Single changes to an antibody Fv against a fungal NAD(P)-binding protein

Target, an NAD(P)-binding protein from Agaricomycetes, possibly one domain of it: MASPNLAIPSLFNVKGKIVLVTGGSSGIGKMIAGGFAQNGAKVYIASRKESQLKEAVAELSKDATGSVHYIVANVGVSTFL

Starting Fv, numbered sequentially along each chain: VH: QVQLVQSGAEVKKPGSSVKVSCKASGGDLNVAIVSWVRQAPGQGLEWMGWIFPILGTINYAQKFQGRVIITADESSNTAYMELNSLKSEDTAVYYCAKKGEGSYDPEDKKVSEPLIIWGQGTMVTVSS VL: DIVLTQTPLSLPVSLGDQASISCRSSQSFLDDDGDDLFHWYLQKPGQSPKLLIYKGSNRNSGVPDRFSGSGSGTDFTLKISRVEAEDLGVYFCSQTDYNDQYTFGAGTKLELK

Predicted starting complex, target first:
Amino acid sequence: MASPNLAIPSLFNVKGKIVLVTGGSSGIGKMIAGGFAQNGAKVYIASRKESQLKEAVAELSKDATGSVHYIVANVGVSTFL
Amino acid sequence: QVQLVQSGAEVKKPGSSVKVSCKASGGDLNVAIVSWVRQAPGQGLEWMGWIFPILGTINYAQKFQGRVIITADESSNTAYMELNSLKSEDTAVYYCAKKGEGSYDPEDKKVSEPLIIWGQGTMVTVSS
Amino acid sequence: DIVLTQTPLSLPVSLGDQASISCRSSQSFLDDDGDDLFHWYLQKPGQSPKLLIYKGSNRNSGVPDRFSGSGSGTDFTLKISRVEAEDLGVYFCSQTDYNDQYTFGAGTKLELK
Repeated sequence: MASPNLAIPSLFNVKGKIVLVTGGSSGIGKMIAGGFAQNGAKVYIASRKESQLKEAVAELSKDATGSVHYIVANVGVSTFL
Repeated sequence: QVQLVQSGAEVKKPGSSVKVSCKASGGDLNVAIVSWVRQAPGQGLEWMGWIFPILGTINYAQKFQGRVIITADESSNTAYMELNSLKSEDTAVYYCAKKGEGSYDPEDKKVSEPLIIWGQGTMVTVSS
Repeated sequence: DIVLTQTPLSLPVSLGDQASISCRSSQSFLDDDGDDLFHWYLQKPGQSPKLLIYKGSNRNSGVPDRFSGSGSGTDFTLKISRVEAEDLGVYFCSQTDYNDQYTFGAGTKLELK
């Protein structure tokens, strides 16, 4: 019985995908947004906290191979593809 | 440059419906809040509702609840507003507006402020 | 329901005059940073509205510095220090609530005497 190839790059390829991370300006959401951005995704973070969103966009963009954007909106915490 | 292009002017009879389109060139409406605002001749601006397509959330002004349907189509990058049971008081220019996003500019090392972008407007005339 | 009361509704001026437009809201809305969710728009004839001032006092990109916004809470003022011909049109105040619902003032028509 042959084992399938479950290499990480084949499972988590997000390059070029649009990703929304609600609450992505702080905490776990910010780390998730960073992970997607460092792997080539177009990441949108959304919350009501515009100053925190601005700070997070600036910080996460420094190491991003994708892009980071923010939307001021009344949203819950979630990740969308 | 992001631009919102709306469908053309319409003349409608009372009791009918109208569906106005708003197509974005540049940007992705799926990740934007798209609002609809109308302006009767010689009058002020009146917010009708918004849609945030990626979350599937919609919010209608109480005045229009039950008569307005706001939708979006991701594949065509187009938002729609349908107003039913038209009356002469619904004669107005109908605008779509997109709430912009903030983005990092690596050349300037700055985060841009979001901008609101308006469509050109669609005149809807309701007359017998 | 939010009510925005804009005064005056008509403001005749000569070019070079200072102009002042007031807007009072029935209710205050602040974002999480304490900034007023209050804005000013200009609509020129035959055009869609254009954002001038956001969050009470911030000029939008490309807006000349002769435009200034002031006020907080429920009382806001737009000033034009020297009116130019391209400034003529209808000015609207606007406010958003915590669910991104918009209210607009009735408008102030800035026109030549």

All structures here are computer models, and the binding outcomes drawn from them are predictions rather than measurements.

Variant 1. Light D100G was made in the starting design, which served as the current lead. In CDR-L3, Asp100 had only grazed target Val72, Ala73 and Asn74. Following the change, the complex showed impaired predicted binding. The variant could not be placed reliably on the target. Such light contacts explained little, though glycine may have loosened the loop.

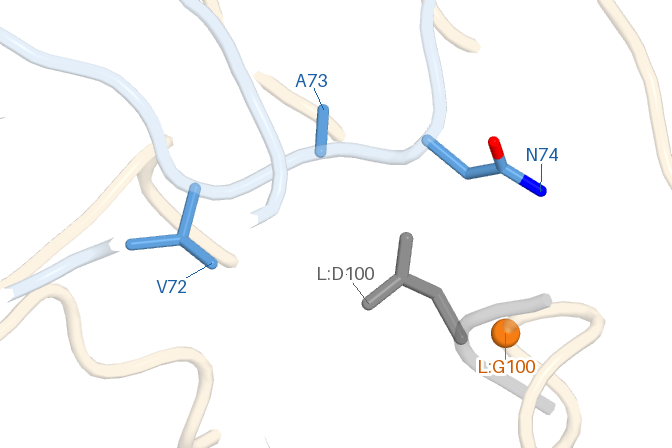
Light D100G laid onto the earlier design's pose, with the old side chain gray, the new residue orange, and target Val72, Ala73 and Asn74 blue. Dashes in these pictures mark polar contacts in a single prediction; a bond that most other predictions lack is treated as absent in the text.

Variant 2. Heavy E101Q altered a CDR-H3 glutamate that rested against target Tyr44 and His69. With this change, the binder was predicted to grip the target about as well as the current lead. Gln101 kept Tyr44 and traded His69 for Ile71, suggesting that the negative charge was dispensable. Glu101 stayed.

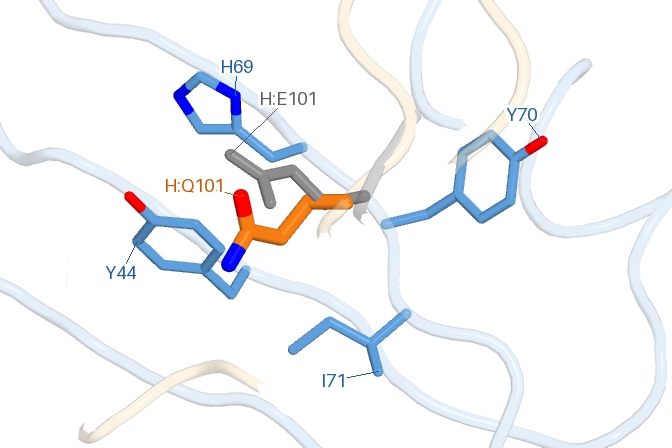
Heavy E101Q near target Tyr44, His69, Tyr70 and Ile71.

Variant 3. Heavy F52W enlarged a CDR-H2 ring that lay against target Ile71 and Val75. The models marked it as probably neutral. Trp52 met target Ala46, Ala73 and Val75, while heavy Val31 picked up Ile71, and light Asp100 gained contact with Ala73 and a hydrogen bond to Asn74. This hydrophobic surface seemed to accept either ring, and Phe52 was kept.

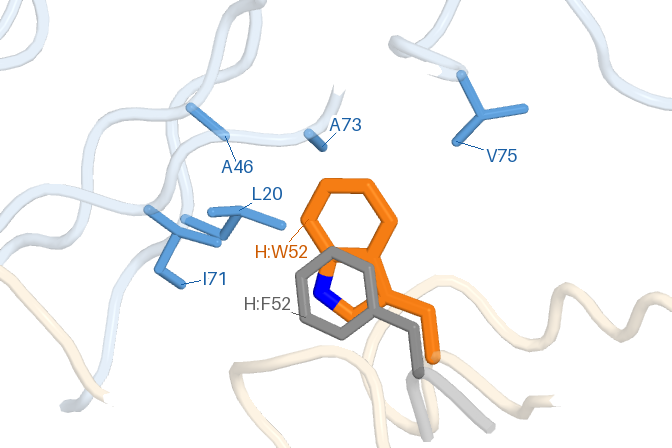
Heavy F52W with target Leu20, Ala46, Ile71, Ala73 and Val75.

Variant 4. Heavy G102P replaced the CDR-H3 glycine whose backbone hydrogen-bonded to the backbone of target Tyr70, a strand residue. The variant was predicted to lose a great deal of affinity and was dropped. No dependable pose emerged. Proline lacks an amide hydrogen and restricts the backbone, and either feature could have disrupted the pairing.

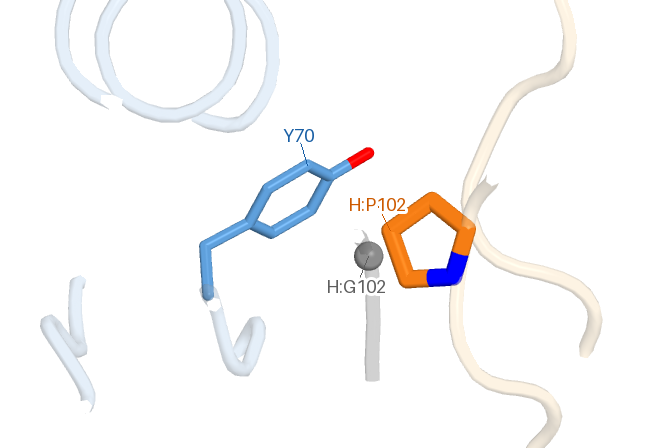
Heavy G102P beside target Tyr70.

Variant 5. Heavy S103D changed the next CDR-H3 residue, a serine hydrogen-bonded to target His69. It amounted to a neutral change for predicted binding. Asp103 also bonded to His69, heavy Ile33 settled against target Ala73, and the light Tyr98 backbone bonded to target Asn74. Either small polar side chain apparently satisfied the histidine, and Ser103 remained.

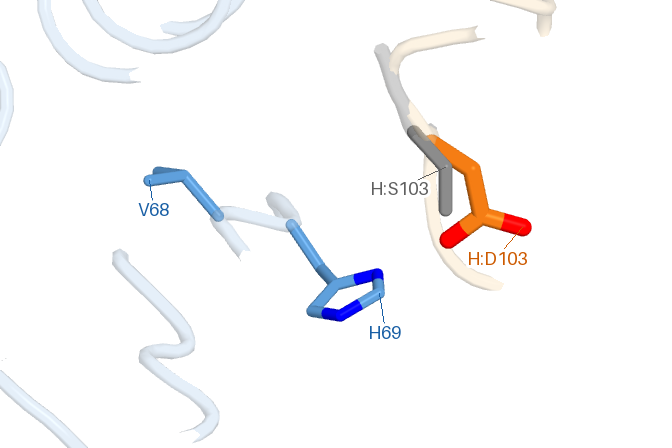
Heavy S103D near target Val68 and His69.

Variant 6. Heavy G102S returned to the glycine paired with the backbone of target Tyr70. Following this change, modelled binding was severely impaired, and Gly102 was retained. Again the binding mode was uncertain. Serine has an amide hydrogen, so its absence in proline could not explain both results. More likely, the position lacked room for a side chain or needed backbone angles that favor glycine.

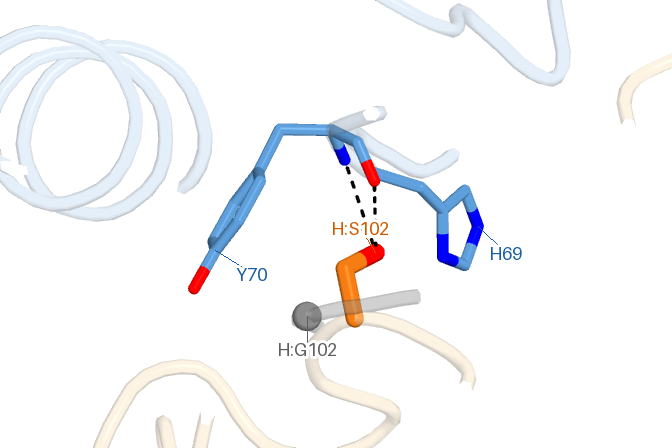
Heavy G102S beside target His69 and Tyr70.

Variant 7. Heavy E113T replaced a CDR-H3 glutamate that formed a salt bridge with target Lys54 but also sat near the like charge of target Glu50. With threonine, the binder was predicted to grip the target better, and it became the current lead. Thr113 hydrogen-bonded to Lys54. A neutral hydroxyl plausibly kept the lysine engaged while relieving repulsion from Glu50 on the same helix.

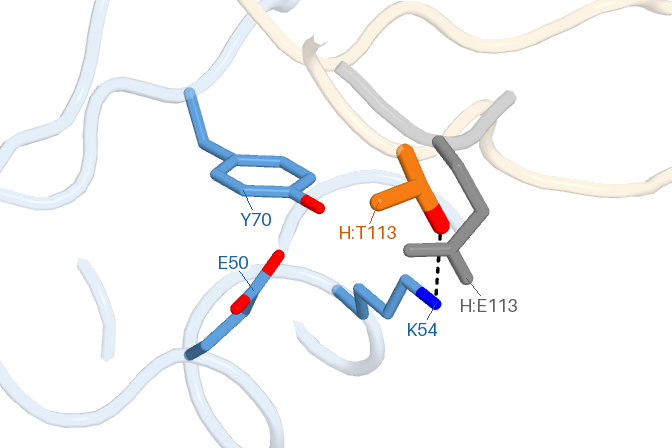
Heavy E113T with target Glu50, Lys54 and Tyr70.

Variant 8. Heavy T57S trimmed a CDR-H2 threonine that had no persistent contact with the target. The prediction was a probably neutral change, so the current lead stood. Ser57 likewise stayed clear, and light Tyr98 lost its contact with target Arg48 at no evident cost. The missing methyl group had presumably contributed little.

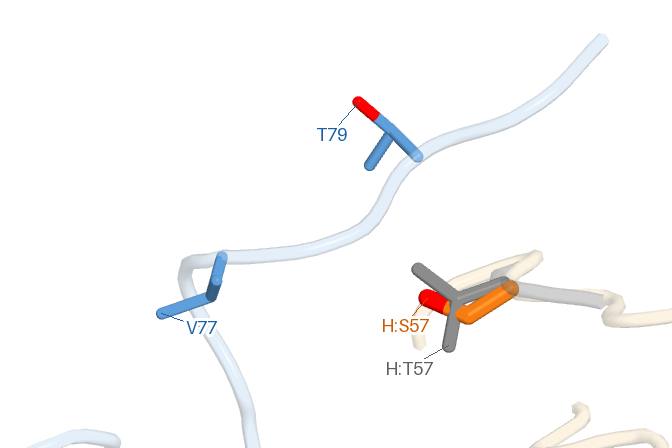
Heavy T57S with target Val77 and Thr79.

Variant 9. Heavy I33F put an aromatic ring in CDR-H1, where isoleucine had brushed target Val72 and Ala73. The variant was expected to keep the affinity of the current lead and was not carried forward. Phe33 lay against target Ile71 and Ala73, heavy Phe52 reached target Leu20, and light Tyr98 left target Arg48. There seemed to be room for more hydrophobic bulk, but no net reward.

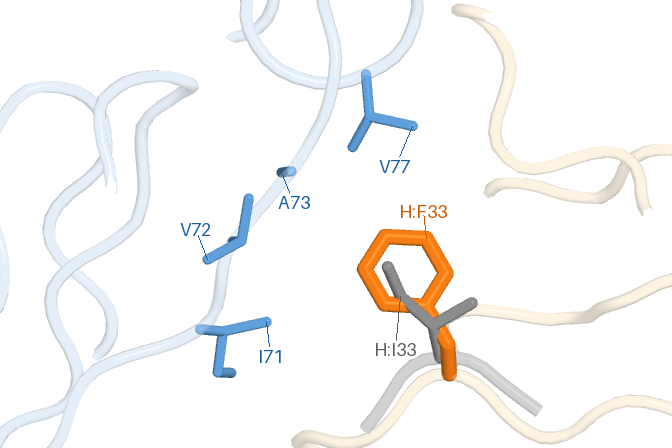
Heavy I33F with target Ile71, Val72, Ala73 and Val77.

Variant 10. Heavy K99F replaced a CDR-H3 lysine that hydrogen-bonded to the backbone of target Val72. It was a large downgrade to predicted binding, and Lys99 stayed. The models gave no trustworthy placement. Phenylalanine could not donate that bond, and its rigid ring may also have fitted poorly where a flexible, charged chain had been.

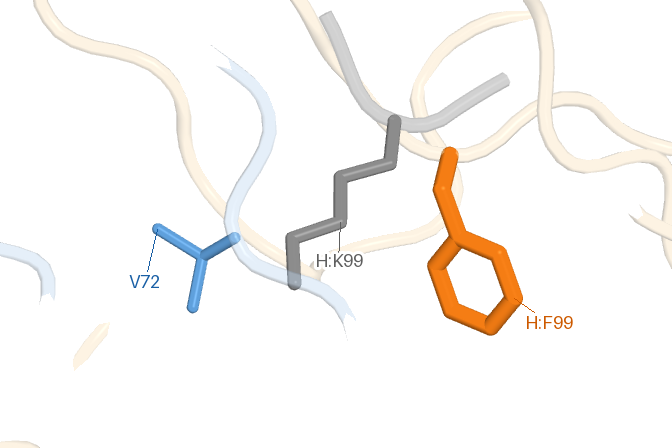
Heavy K99F beside target Val72.

Variant 11. Heavy G56S added a side chain at a CDR-H2 glycine with no lasting target contact. Following the change, the complex showed essentially unchanged predicted binding, and the current lead was kept. Ser56 made no regular contact either. Unlike heavy Gly102, this glycine lay away from the target, which probably explained its tolerance.

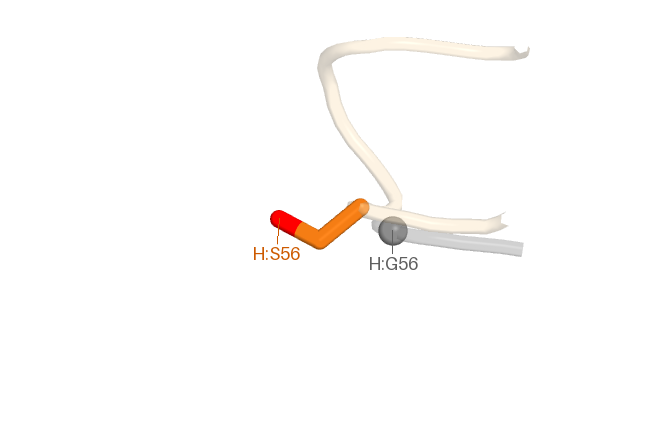
Heavy G56S, with no target residue close enough to be drawn.

Variant 12. Heavy L55I moved the branch point of a CDR-H2 leucine that nestled against target Leu20 and Val75. With isoleucine, the computed grip was about the same, so Leu55 remained. Ile55 kept those partners and added target Phe80, while light Tyr98 lost target Arg48. Hydrophobic character appeared to matter more here than exact shape.

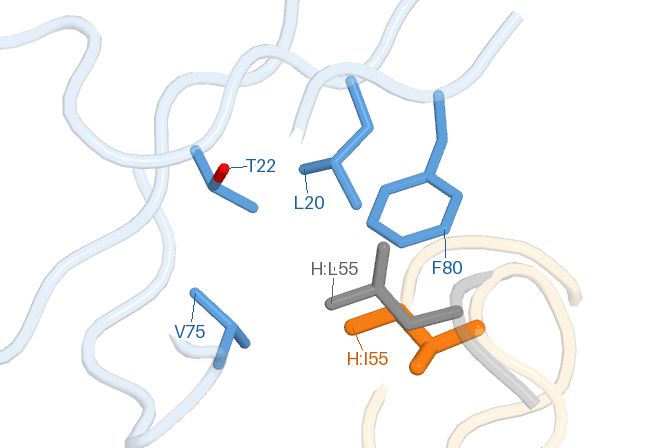
Heavy L55I among target Leu20, Thr22, Val75 and Phe80.

Variant 13. Heavy S103G removed the side chain of the serine bonded to target His69. The models marked the variant as probably a worse binder, and it was set aside. Gly103 only skimmed target Val57, Val68, His69 and Tyr70, and the bond from heavy Thr113 to target Lys54 also disappeared. Since aspartate had been tolerated, the likely cost was the lost His69 bond, perhaps together with a floppier CDR-H3.

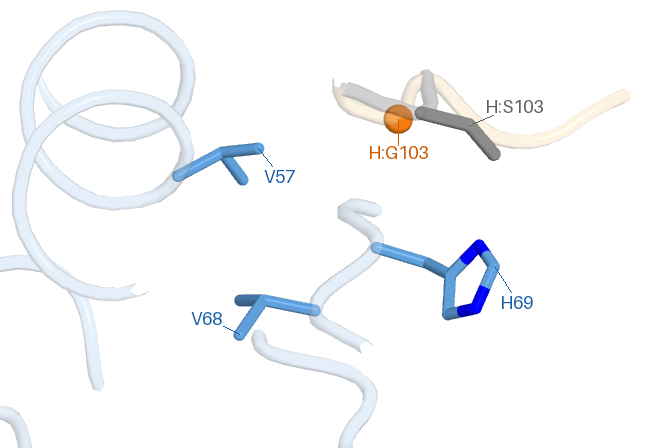
Heavy S103G near target Val57, Val68 and His69.

Variant 14. Heavy I33T put a smaller, polar residue in place of the isoleucine lightly touching target Val72 and Ala73. The variant was predicted to lose affinity, and Ile33 was retained. Thr33 held no stable target contact. Light Tyr98 lost target Arg48, but that had also happened in neutral variants. Taken with the tolerated phenylalanine, the result suggested a need for nonpolar bulk.

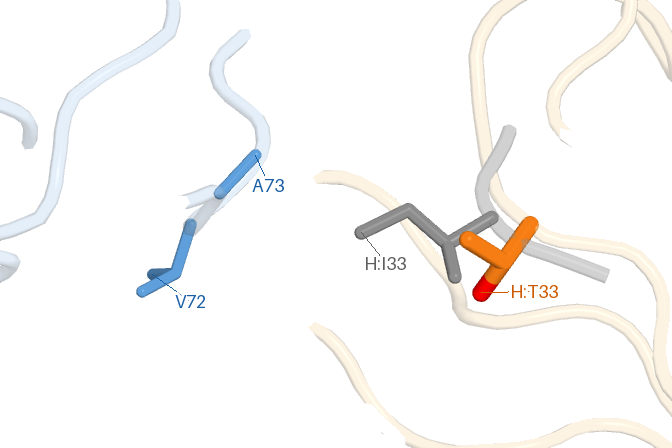
Heavy I33T near target Val72 and Ala73.

Variant 15. Light T96E introduced a negative charge in CDR-L3, at a threonine that had not consistently reached the target. It was a large upgrade to predicted binding and became the current lead. Glu96 formed a salt bridge with target Arg48, and light Asp32 gained contact with target Ser51, hydrogen-bonding to its side chain and backbone. Heavy Lys99 lost its bond to target Val72, and light Tyr98 lost Arg48. The longer, acidic side chain probably gave the arginine a partner that threonine could not supply. The lost Val72 bond also hinted that K99F had suffered from more than that bond's absence.

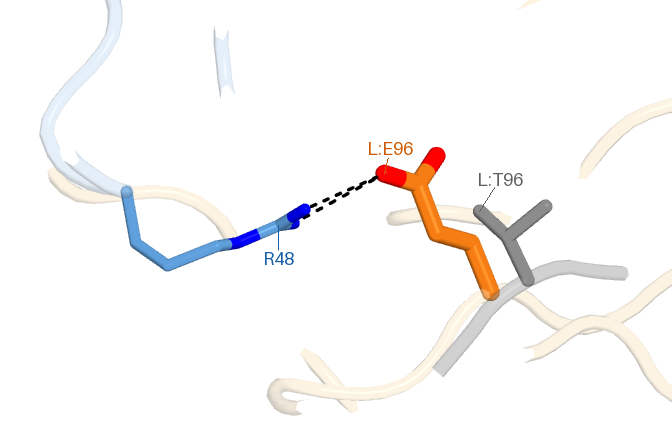
Light T96E with target Arg48.

The best design overall carried heavy E113T and light T96E. Its interface was modelled with confidence, and its predicted binding was far better than that of the starting design.

Final Fv: VH: QVQLVQSGAEVKKPGSSVKVSCKASGGDLNVAIVSWVRQAPGQGLEWMGWIFPILGTINYAQKFQGRVIITADESSNTAYMELNSLKSEDTAVYYCAKKGEGSYDPEDKKVSTPLIIWGQGTMVTVSS VL: DIVLTQTPLSLPVSLGDQASISCRSSQSFLDDDGDDLFHWYLQKPGQSPKLLIYKGSNRNSGVPDRFSGSGSGTDFTLKISRVEAEDLGVYFCSQEDYNDQYTFGAGTKLELK

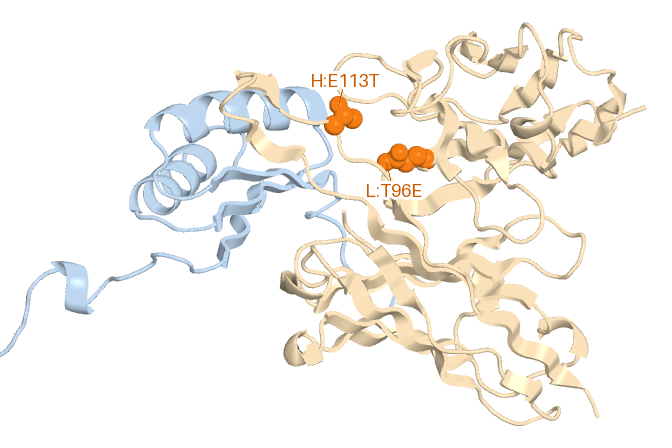
The whole final complex, with the target pale blue, the binder pale orange, and the side chains of heavy E113T and light T96E as orange spheres.

The predictions favored a binder that matched the charges around target Arg48 to Lys54. Arg48 suited acidic partners, with light Glu96 and Asp100 forming salt bridges to it in the final model. Target Glu50 paired with light Lys55, and neighboring Lys54 was better served by neutral threonine than by glutamate at heavy 113. Light Asp32 hydrogen-bonded along target Glu50 to Gln52, and light Tyr98, Asn99 and Asp100 bonded to target Asn74.

Along the target strand, the models favored glycine at heavy 102 for backbone pairing with Tyr70, and a small hydrogen-bonding residue, serine or aspartate, at heavy 103 for His69. Heavy Tyr104, Val111 and Pro114, which were never varied, covered the adjoining helix and Tyr70. The hydrophobic surface of target Leu20, Ile71, Ala73 and Val75 suited nonpolar residues at heavy 33, 52 and 55, though larger or reshaped ones brought no predicted gain. Heavy 56, 57 and 101 tolerated conservative changes.

The predictions argued against proline or serine at heavy 102, phenylalanine in place of heavy Lys99, threonine at heavy 33, and glycine at heavy 103 or light 100. They also suggested avoiding a salt bridge whose acidic partner must sit close to target Glu50.